# Mutating an antibody Fv against a Streptomyces DUF4873 domain-containing protein

Target sequence: MSTYQGPATFLVDGVGNATEAELQARASGDGKSWSGWIEASPDVFWKAYRGEELRLRMPDGREGRVVVSDVDPTGFLKVTGGGPAPF

Starting heavy and light chains, each numbered sequentially: VH: QVHLVQSGAEVKEPGSSVTVSCKASGGSFGSSAISWVRQAPGQGLEWMGGISPSRGTTTSAQRFQGRVTFTADESTTTVYMDLSSLRSDDTAVYYCARFELRFPNKETGQENTLKVSWGQGTLVTVSS VL: EIVMTQSPATLSLSSGERATLSCRASRSVDYGMAWYQQKPGQAPRLLIYDADNLETGFSARFAGSGSGTEFTLTISSLQSEDSAIYYCQQLYYMLPFTFGQGTKVEIK

Backbone model:
């Protein structure tokens, strides 16, 4: 069970948006299980809501494709990864 | 789909408090925030605040700050609204509601949409 | 807080006429706008989401439009079952979500 807490870049159709992420991944068994919460401003929220491809980029440059799976309307999006955890 | 069932009508004295419950069934409890909306007789809809059960975050509209508290019990899938220092202009039907914005998901074919569920409403009457 | 202002307060029209309801936000809410229909003794029903998407179960006589600060709900040929109060609601991500004060639509 690896975790990450810190800065990240939320890519909406390739356009980077600075965020803070709290992420967790299962230990290597299933290879596709990672998710967490990211901060999002209203502008970023609406761009993502209308966006076609969402990715999360870590400070070291690793990326993963995500979907939004839940919303906290106080300013957070839950993202779920579609491949290996980038952290 | 999600069903929201509220506690029964209440008659209260000025200065007292009320708790209205809202039980969610038939869907996931922690996926989206539950909002509270009230409607005084002959008046419009007024958003009061809400709670995100999965994060435990709460927000209240400015005019209710200091008088309203929202809580959730995951074991019973129930949220609660507590309104204190009641006055006659608090007489209203109180609704719980779920305003769920769903994001696109190419893997499932989900398109962006809004799903809204309302409880049946709870009449709170504050005698004058 | 984002204030939603609806006009007119009451719209009295004959059956078959075109009804136009307006909703203005005090600042931009992008496309984060919904319209609700409420009949006496009932909870509101979602009618329009994302400013212009019609909810399943409503006639194509209903149409929503607008973005940013100005939004419109149109009923192209008013029917007796359309008598109700209509509310706009902004769902601009960061709370609070606020409603307009309502427009009552009446059939003469």
């Amino acid at each position: 069970m690896s975790t990450y807490q810190g800065p990240a870049t939320f890519l909406v159709d390739g356009v980077g948006n600075a965020t803070e992420a709290e992420l967790q991944a299962r230990a290597s068994g299933d290879g596709k299980s990672w998710s967490g919460w990211i901060e999002a401003s209203p502008d970023v929220f609406w761009k993502a809501y209308r966006g076609e491809e969402l990715r999360l980029r870590m400070p070291d440059g690793r990326e993963g494709r995500v979907v939004v799976s839940d919303v906290d309307p106080t300013g957070f999006l839950k993202v779920t990864g579609g491949g290996p955890a980038p952290f | 789909q999600v069903h929201l069932v509220q506690s029964g009508a209440e008659v209260k004295e000025p200065g007292s408090s009320v708790t209205v419950s809202c039980k969610a069934s038939g869907g996931s409890f922690g996926s989206s925030a539950i909002s509270w909306v009230r409607q005084a007789p002959g008046q419009g809809l007024e958003w009061m605040g809400g709670i995100s059960p999965s994060r435990g975050t709460t927000t209240s509209a400015q005019r209710f700050q200091g008088r309203v508290t929202f809580t959730a019990d995951e074991s019973t899938t129930t949220v609660y609204m507590d309104l204190s220092s009641l006055r006659s202009d608090d007489t209203a039907v109180y609704y719980c509601a779920r305003f769920e914005l769903r994001f696109p998901n190419k893997e499932t074919g989900q398109e962006n949409t809004l799903k809204v569920s309302w409880g049946q409403g709870t009449l709170v009457t504050v005698s004058s | 807080e984002i204030v939603m202002t609806q006009s007119p307060a009451t719209l009295s029209l004959s059956s078959g006429e075109r009804a136009t309801l307006s909703c203005r936000a005090s600042r931009s809410v992008d496309y984060g706008m919904a319209w609700y229909q409420q009949k006496p003794g009932q909870a509101p029903r979602l009618l329009i989401y994302d400013a212009d998407n019609l909810e399943t179960g409503f006639s194509a006589r209903f149409a929503g439009s607008g973005s940013g600060t100005e939004f419109t709900l149109t009923i192209s040929s008013l029917q007796s079952e359309d008598s109700a109060i209509y509310y706009c609601q902004q769902l601009y991500y960061m709370l609070p979500f606020t409603f307009g004060q309502g427009t009552k639509v009446e059939i003469k």

All structures and outcomes here come from computation, with none measured by experiment.

## Heavy F to E at position 103 and T to V at position 113

True or false: these mutations are predicted to cost the binder some binding.

Result: True, and the predicted loss is large. In CDR-H3, heavy F103 lies against target F45, A48, Y49, V68, V71 and L77, whereas glutamate only grazes Y49. Heavy V113 loses a backbone hydrogen bond to target Y49, and the pose shifts. A charge probably suits this hydrophobic patch poorly, though both mutations may contribute.

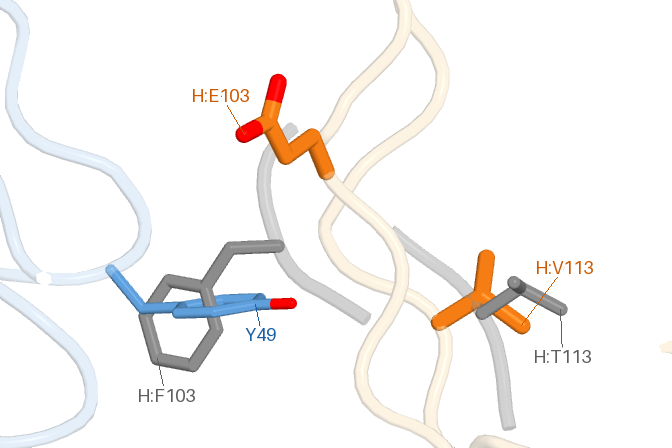
Heavy E103 and V113 near target Y49, with the old binder overlaid on the new pose, old side chains gray, new ones orange and target residues blue. Here and below, any dashes link polar atoms that lie close in one sampled model; the description keeps to bonds found in a majority of the models.

## Heavy L to D at position 101 and light M to F at position 94

How does this pair alter predicted recognition of the target?

Result: Recognition worsens. Heavy L101 packs against target F45, W46 and Y49, while aspartate scarcely reaches F45 and Y49. Light F94 keeps methionine's contacts with target P42 and G75 and adds T74, so the lost heavy-chain packing is the likelier cause.

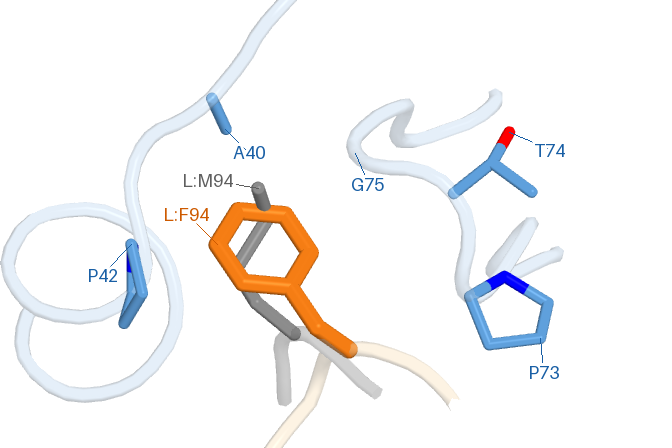
Light M to F at position 94, beside target P42, T74 and G75.

## Light G to D at position 32

Can you work out how this mutation affects modelled recognition?

Result: Recognition suffers. Aspartate rests on target W46, which glycine hardly reaches, but heavy L101 leaves target F45 and Y49, and heavy R55 trades its salt bridge with target D72 for one with E22. A carboxylate beside the aromatic ring may unsettle the fit.

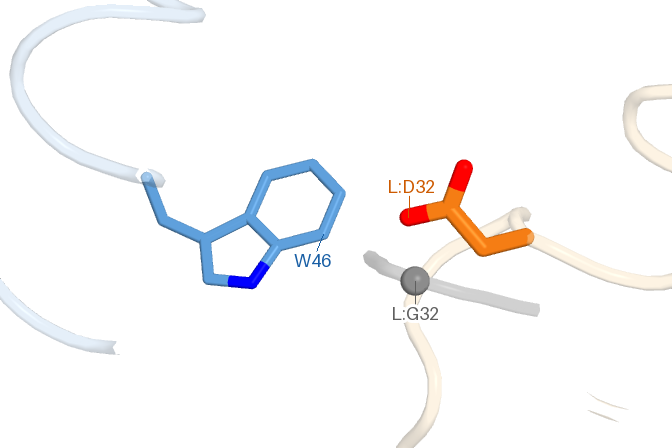
Light G to D at position 32, beside target W46.

## Heavy F to Y at position 103 and K to L at position 106

Is predicted binding diminished in this variant?

Result: Yes, diminished. Heavy Y103 hydrogen-bonds to the target F45 backbone but loses L77, and heavy L106 gives up lysine's contact with target E52. Either a hydroxyl in the hydrophobic patch or the missing positive charge could be responsible.

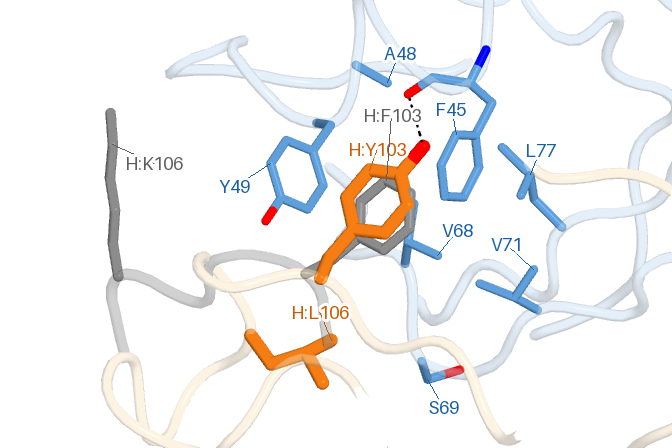
Heavy Y103 and L106, with target residues including F45, Y49 and L77.

## Heavy T to V at position 113

True or false: this mutation alone should weaken modelled binding.

Result: True, some is lost. Valine resembles threonine in shape, yet the backbone hydrogen bond to target Y49 disappears, along with heavy L101's packing on target F45 and Y49. Threonine may help position the loop.

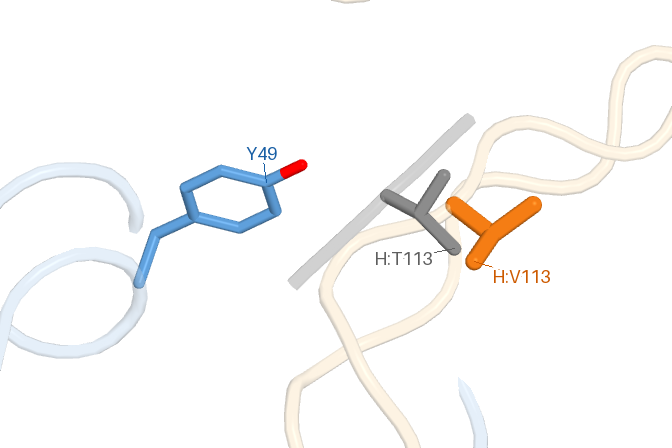
Heavy T to V at position 113, near target Y49.

## Light D to W at position 50

How does this CDR-L2 mutation change computed recognition?

Result: Recognition worsens. Like aspartate, tryptophan packs against and hydrogen-bonds to target Y49, and it also reaches W46. Heavy L101 loses target Y49, perhaps through crowding, but the contacts do not clearly explain the decline.

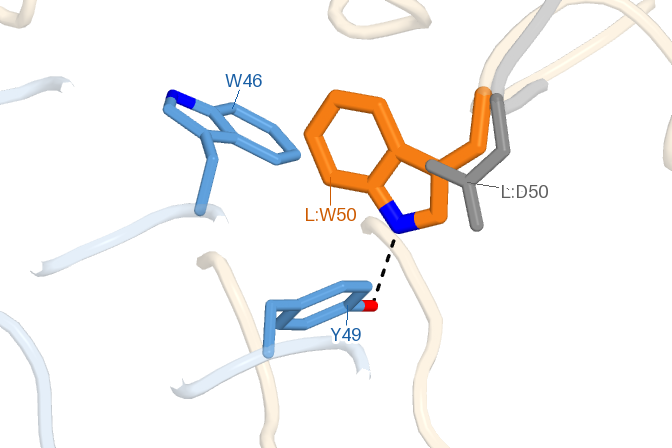
Light D to W at position 50, beside target W46 and Y49.

## Heavy S to F at position 32, heavy R to N at position 55 and light Y to L at position 93

Can you judge the effect of this trio on predicted recognition?

Result: Recognition suffers greatly. Heavy F32 loses serine's faint contact with target D70 and V71. Heavy N55 lacks arginine's salt bridge to target D72 and its packing on W37 and F76. Light Y93 spans a broad patch and hydrogen-bonds to the backbone of target G75 and F76, while leucine keeps only P42. The blame cannot be apportioned.

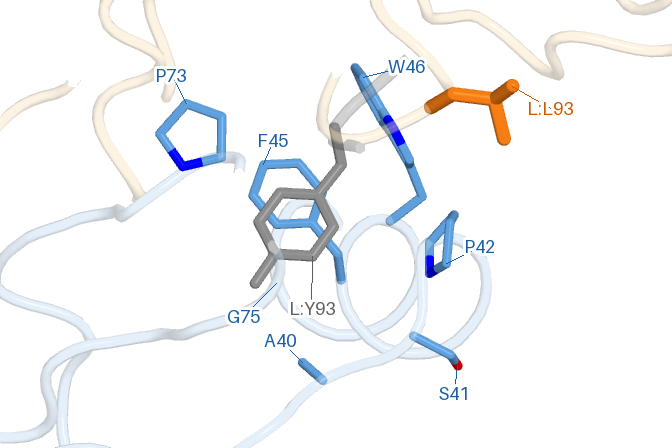
Light Y to L at position 93, with target P42, F45 and G75.

## Light L to S at position 91

Is binding expected to be diminished in this variant?

Result: Yes. Leucine only brushes target W46, serine makes no lasting contact, and neighbouring light Y92 loses target P42. Leucine's bulk may support CDR-L3.

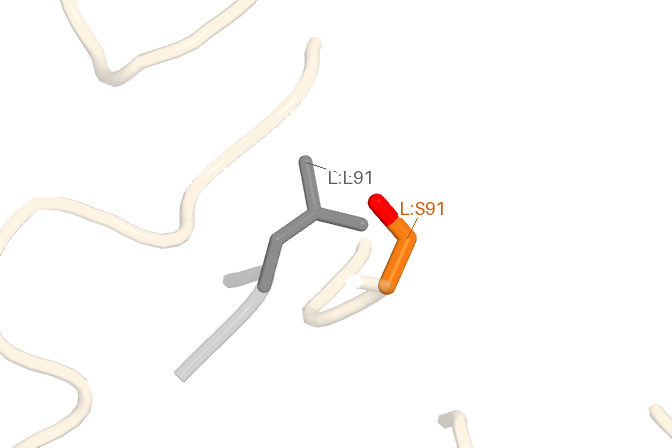
Light L to S at position 91, with no target residue close enough to draw.

## Heavy S to G at position 32 and light L to K at position 95

True or false: this pair reduces predicted binding.

Result: False; predicted binding improves, and this variant becomes the parent sequence. Heavy G32 replaces a marginal contact with a backbone hydrogen bond to target D70, perhaps because glycine allows a closer approach. Light K95 loses a backbone hydrogen bond to target P73 but packs on both P73 and T74. Neither mutation is tested alone.

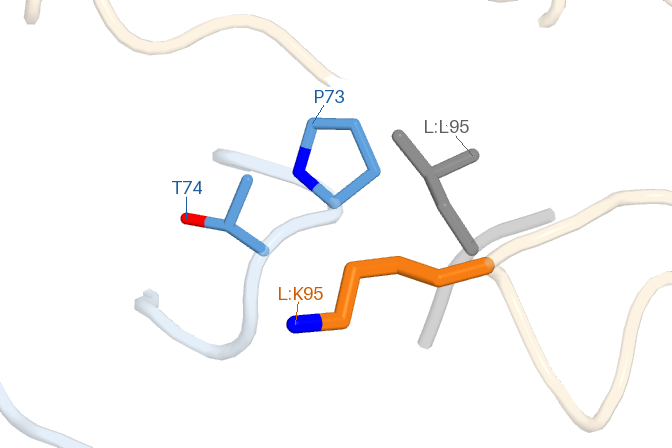
Light L to K at position 95, beside target P73 and T74.

## Heavy P to I at position 104 and light Y to F at position 31

How do these mutations alter modelled recognition?

Result: Recognition worsens. Light F31 extends tyrosine's contact with target R50 to W46 and Y49. However, heavy I104 loses proline's packing on target Y49, and heavy F103 loses target V71. Proline's rigidity may hold CDR-H3 in shape.

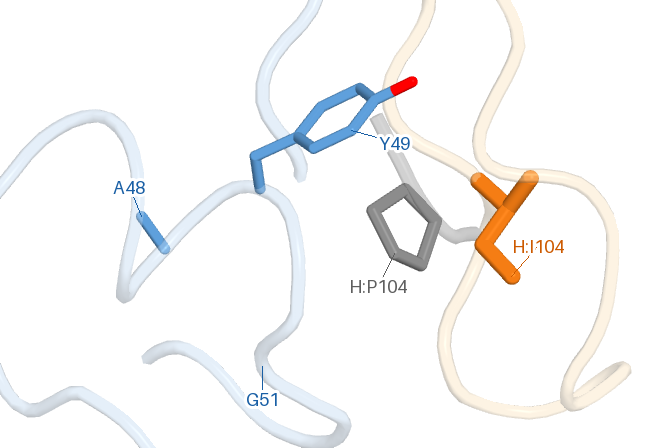
Heavy P to I at position 104, near target A48, Y49 and G51.

## Heavy L to I at position 101, heavy T to V at position 113 and light Y to E at position 31

Can you anticipate what this combination does to predicted recognition?

Result: Recognition looks essentially the same, and the parent sequence stays. Heavy I101 adds target W46 to leucine's current contacts, F45 and Y49, while light E31 exchanges packing on target R50 for a salt bridge. These gains may offset heavy V113, which again loses the hydrogen bond to target Y49.

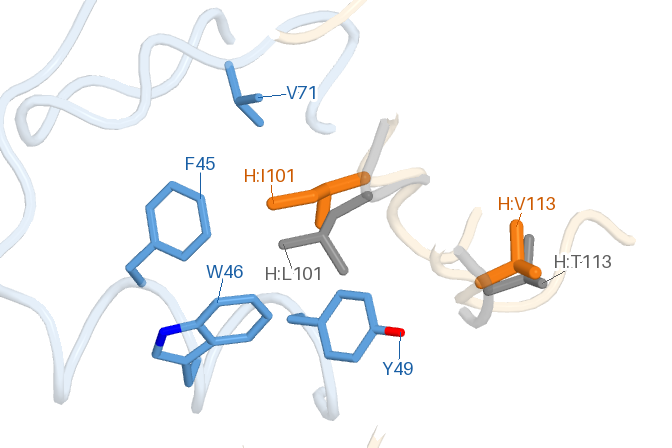
Heavy I101 and V113, with target F45, W46, Y49 and V71.

## Heavy F to I at position 103 and N to H at position 105

Is computed binding diminished in this variant?

Result: Yes, severely, and no reliable pose emerges. In the parent sequence, heavy F103 covers the hydrophobic patch and heavy N105 touches target V67. Isoleucine may be a poor substitute for the flat ring, but the new contacts are unknown and histidine could also be responsible.

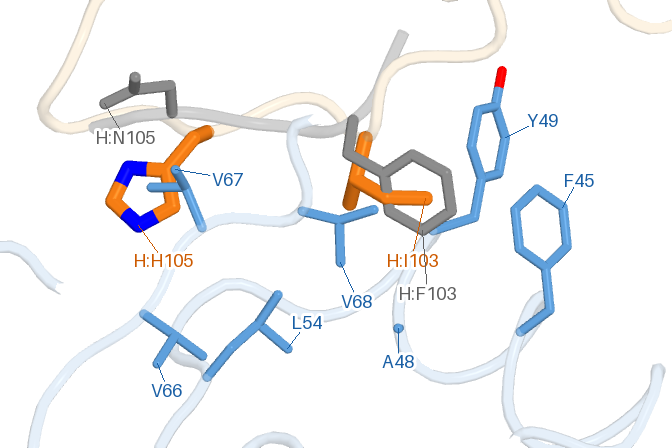
Heavy I103 and H105, with target F45, Y49 and V67.

## Heavy S to T at position 54, heavy T to I at position 113 and light Y to L at position 92

True or false: the model predicts a loss of binding for this trio.

Result: True, a large one. Heavy T54 loses serine's hydrogen bond to target D70, and heavy I113 loses the backbone bond to target Y49. Light L92 keeps target W46 but swaps P42 for Y49. The pose shifts and the hydrogen bonds from heavy G32 to target D70 and heavy T57 to target D72 break, suggesting that this polar network helps align the binder.

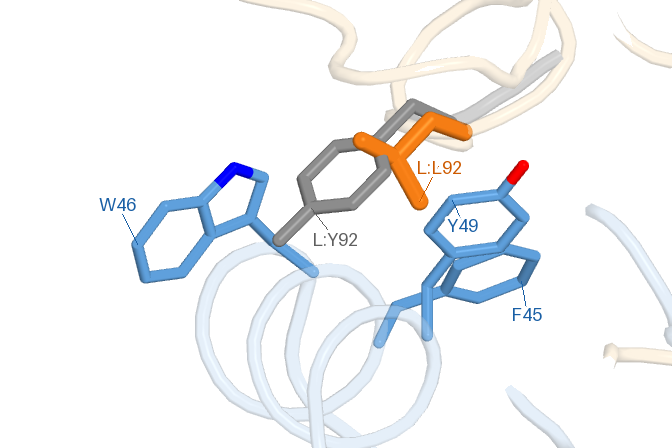
Light Y to L at position 92, near target F45, W46 and Y49, with the old binder overlaid on the new pose.

## Heavy A to I at position 33

How does this CDR-H1 mutation alter predicted recognition?

Result: Recognition improves, making this the parent sequence. Alanine touches only target P73, while isoleucine covers V71, D72 and P73, probably filling spare room. Heavy T59 also gains target P73, and heavy R55 adds a salt bridge to target E22.

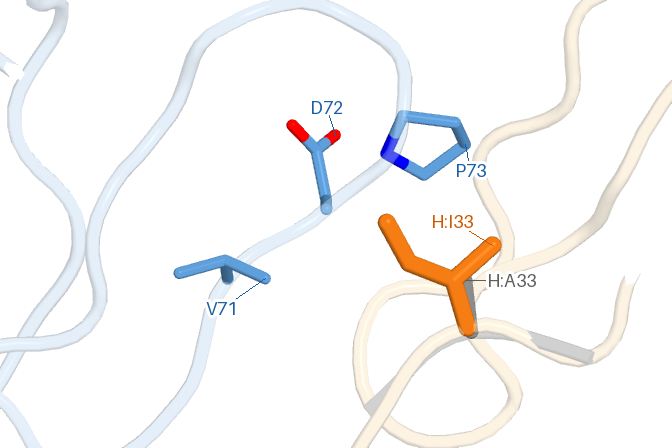
Heavy A to I at position 33, beside target V71, D72 and P73.

## Heavy S to N at position 31, light Y to F at position 31 and light G to A at position 32

Can you tell how these mutations affect modelled recognition?

Result: Recognition improves, and all three are kept. Heavy N31 packs on target D70, which serine only skims, and hydrogen-bonds to the S69 backbone. Light F31 again adds target W46 and Y49 to R50. Light A32 brings a methyl group onto target W46, without the earlier aspartate's charge. Their separate contributions are unknown.

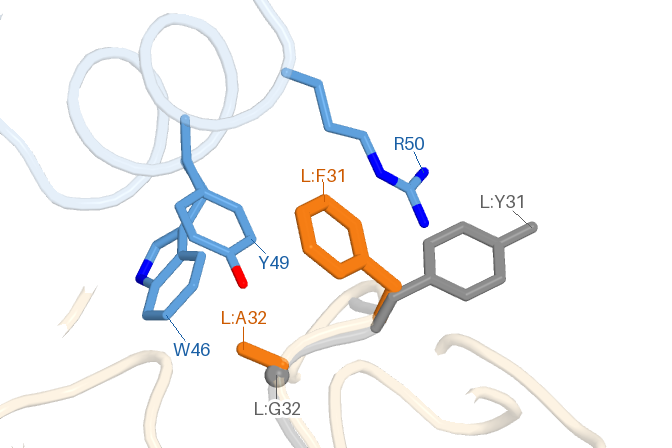
Light F31 and A32, beside target W46, Y49 and R50.

## What this target wants from a binder

The best design carries heavy N31, G32 and I33 with light F31, A32 and K95, and is predicted to bind far better than the start, with a confidently modelled interface.

Its sequence: VH: QVHLVQSGAEVKEPGSSVTVSCKASGGSFGNGIISWVRQAPGQGLEWMGGISPSRGTTTSAQRFQGRVTFTADESTTTVYMDLSSLRSDDTAVYYCARFELRFPNKETGQENTLKVSWGQGTLVTVSS VL: EIVMTQSPATLSLSSGERATLSCRASRSVDFAMAWYQQKPGQAPRLLIYDADNLETGFSARFAGSGSGTEFTLTISSLQSEDSAIYYCQQLYYMKPFTFGQGTKVEIK

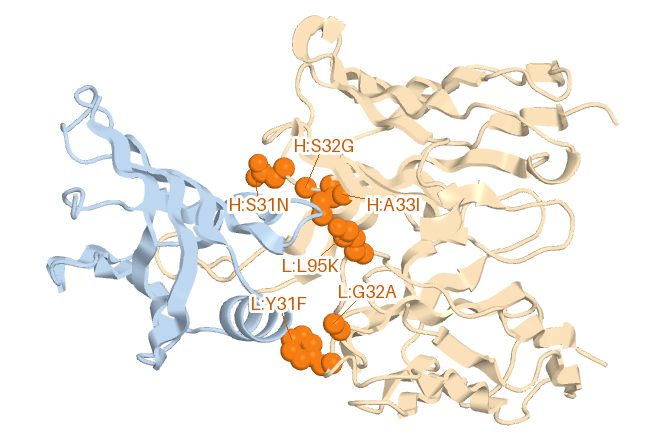
The final complex, target pale blue and binder pale orange, with side chains that differ from the start as orange spheres.

The predictions favor hydrophobic cover for the target's helical F45, W46 and Y49: phenylalanine at heavy 103, leucine or possibly isoleucine at heavy 101, and proline at heavy 104. Light F31, A32, L91 and Y92 complete that cover, while heavy T113 and light D50 hydrogen-bond to target Y49.

Along target S69 to P73, they favor hydrogen bonds from heavy N31, G32, S54 and T57, a positive heavy R55 for target D72 and E22, and a larger aliphatic side chain at heavy 33.

They disfavor replacing heavy F103 or T113, placing acids at heavy 101 or light 32, shrinking light L91, and putting tryptophan at light 50. Several of these preferences rest on combined mutations and remain inferences.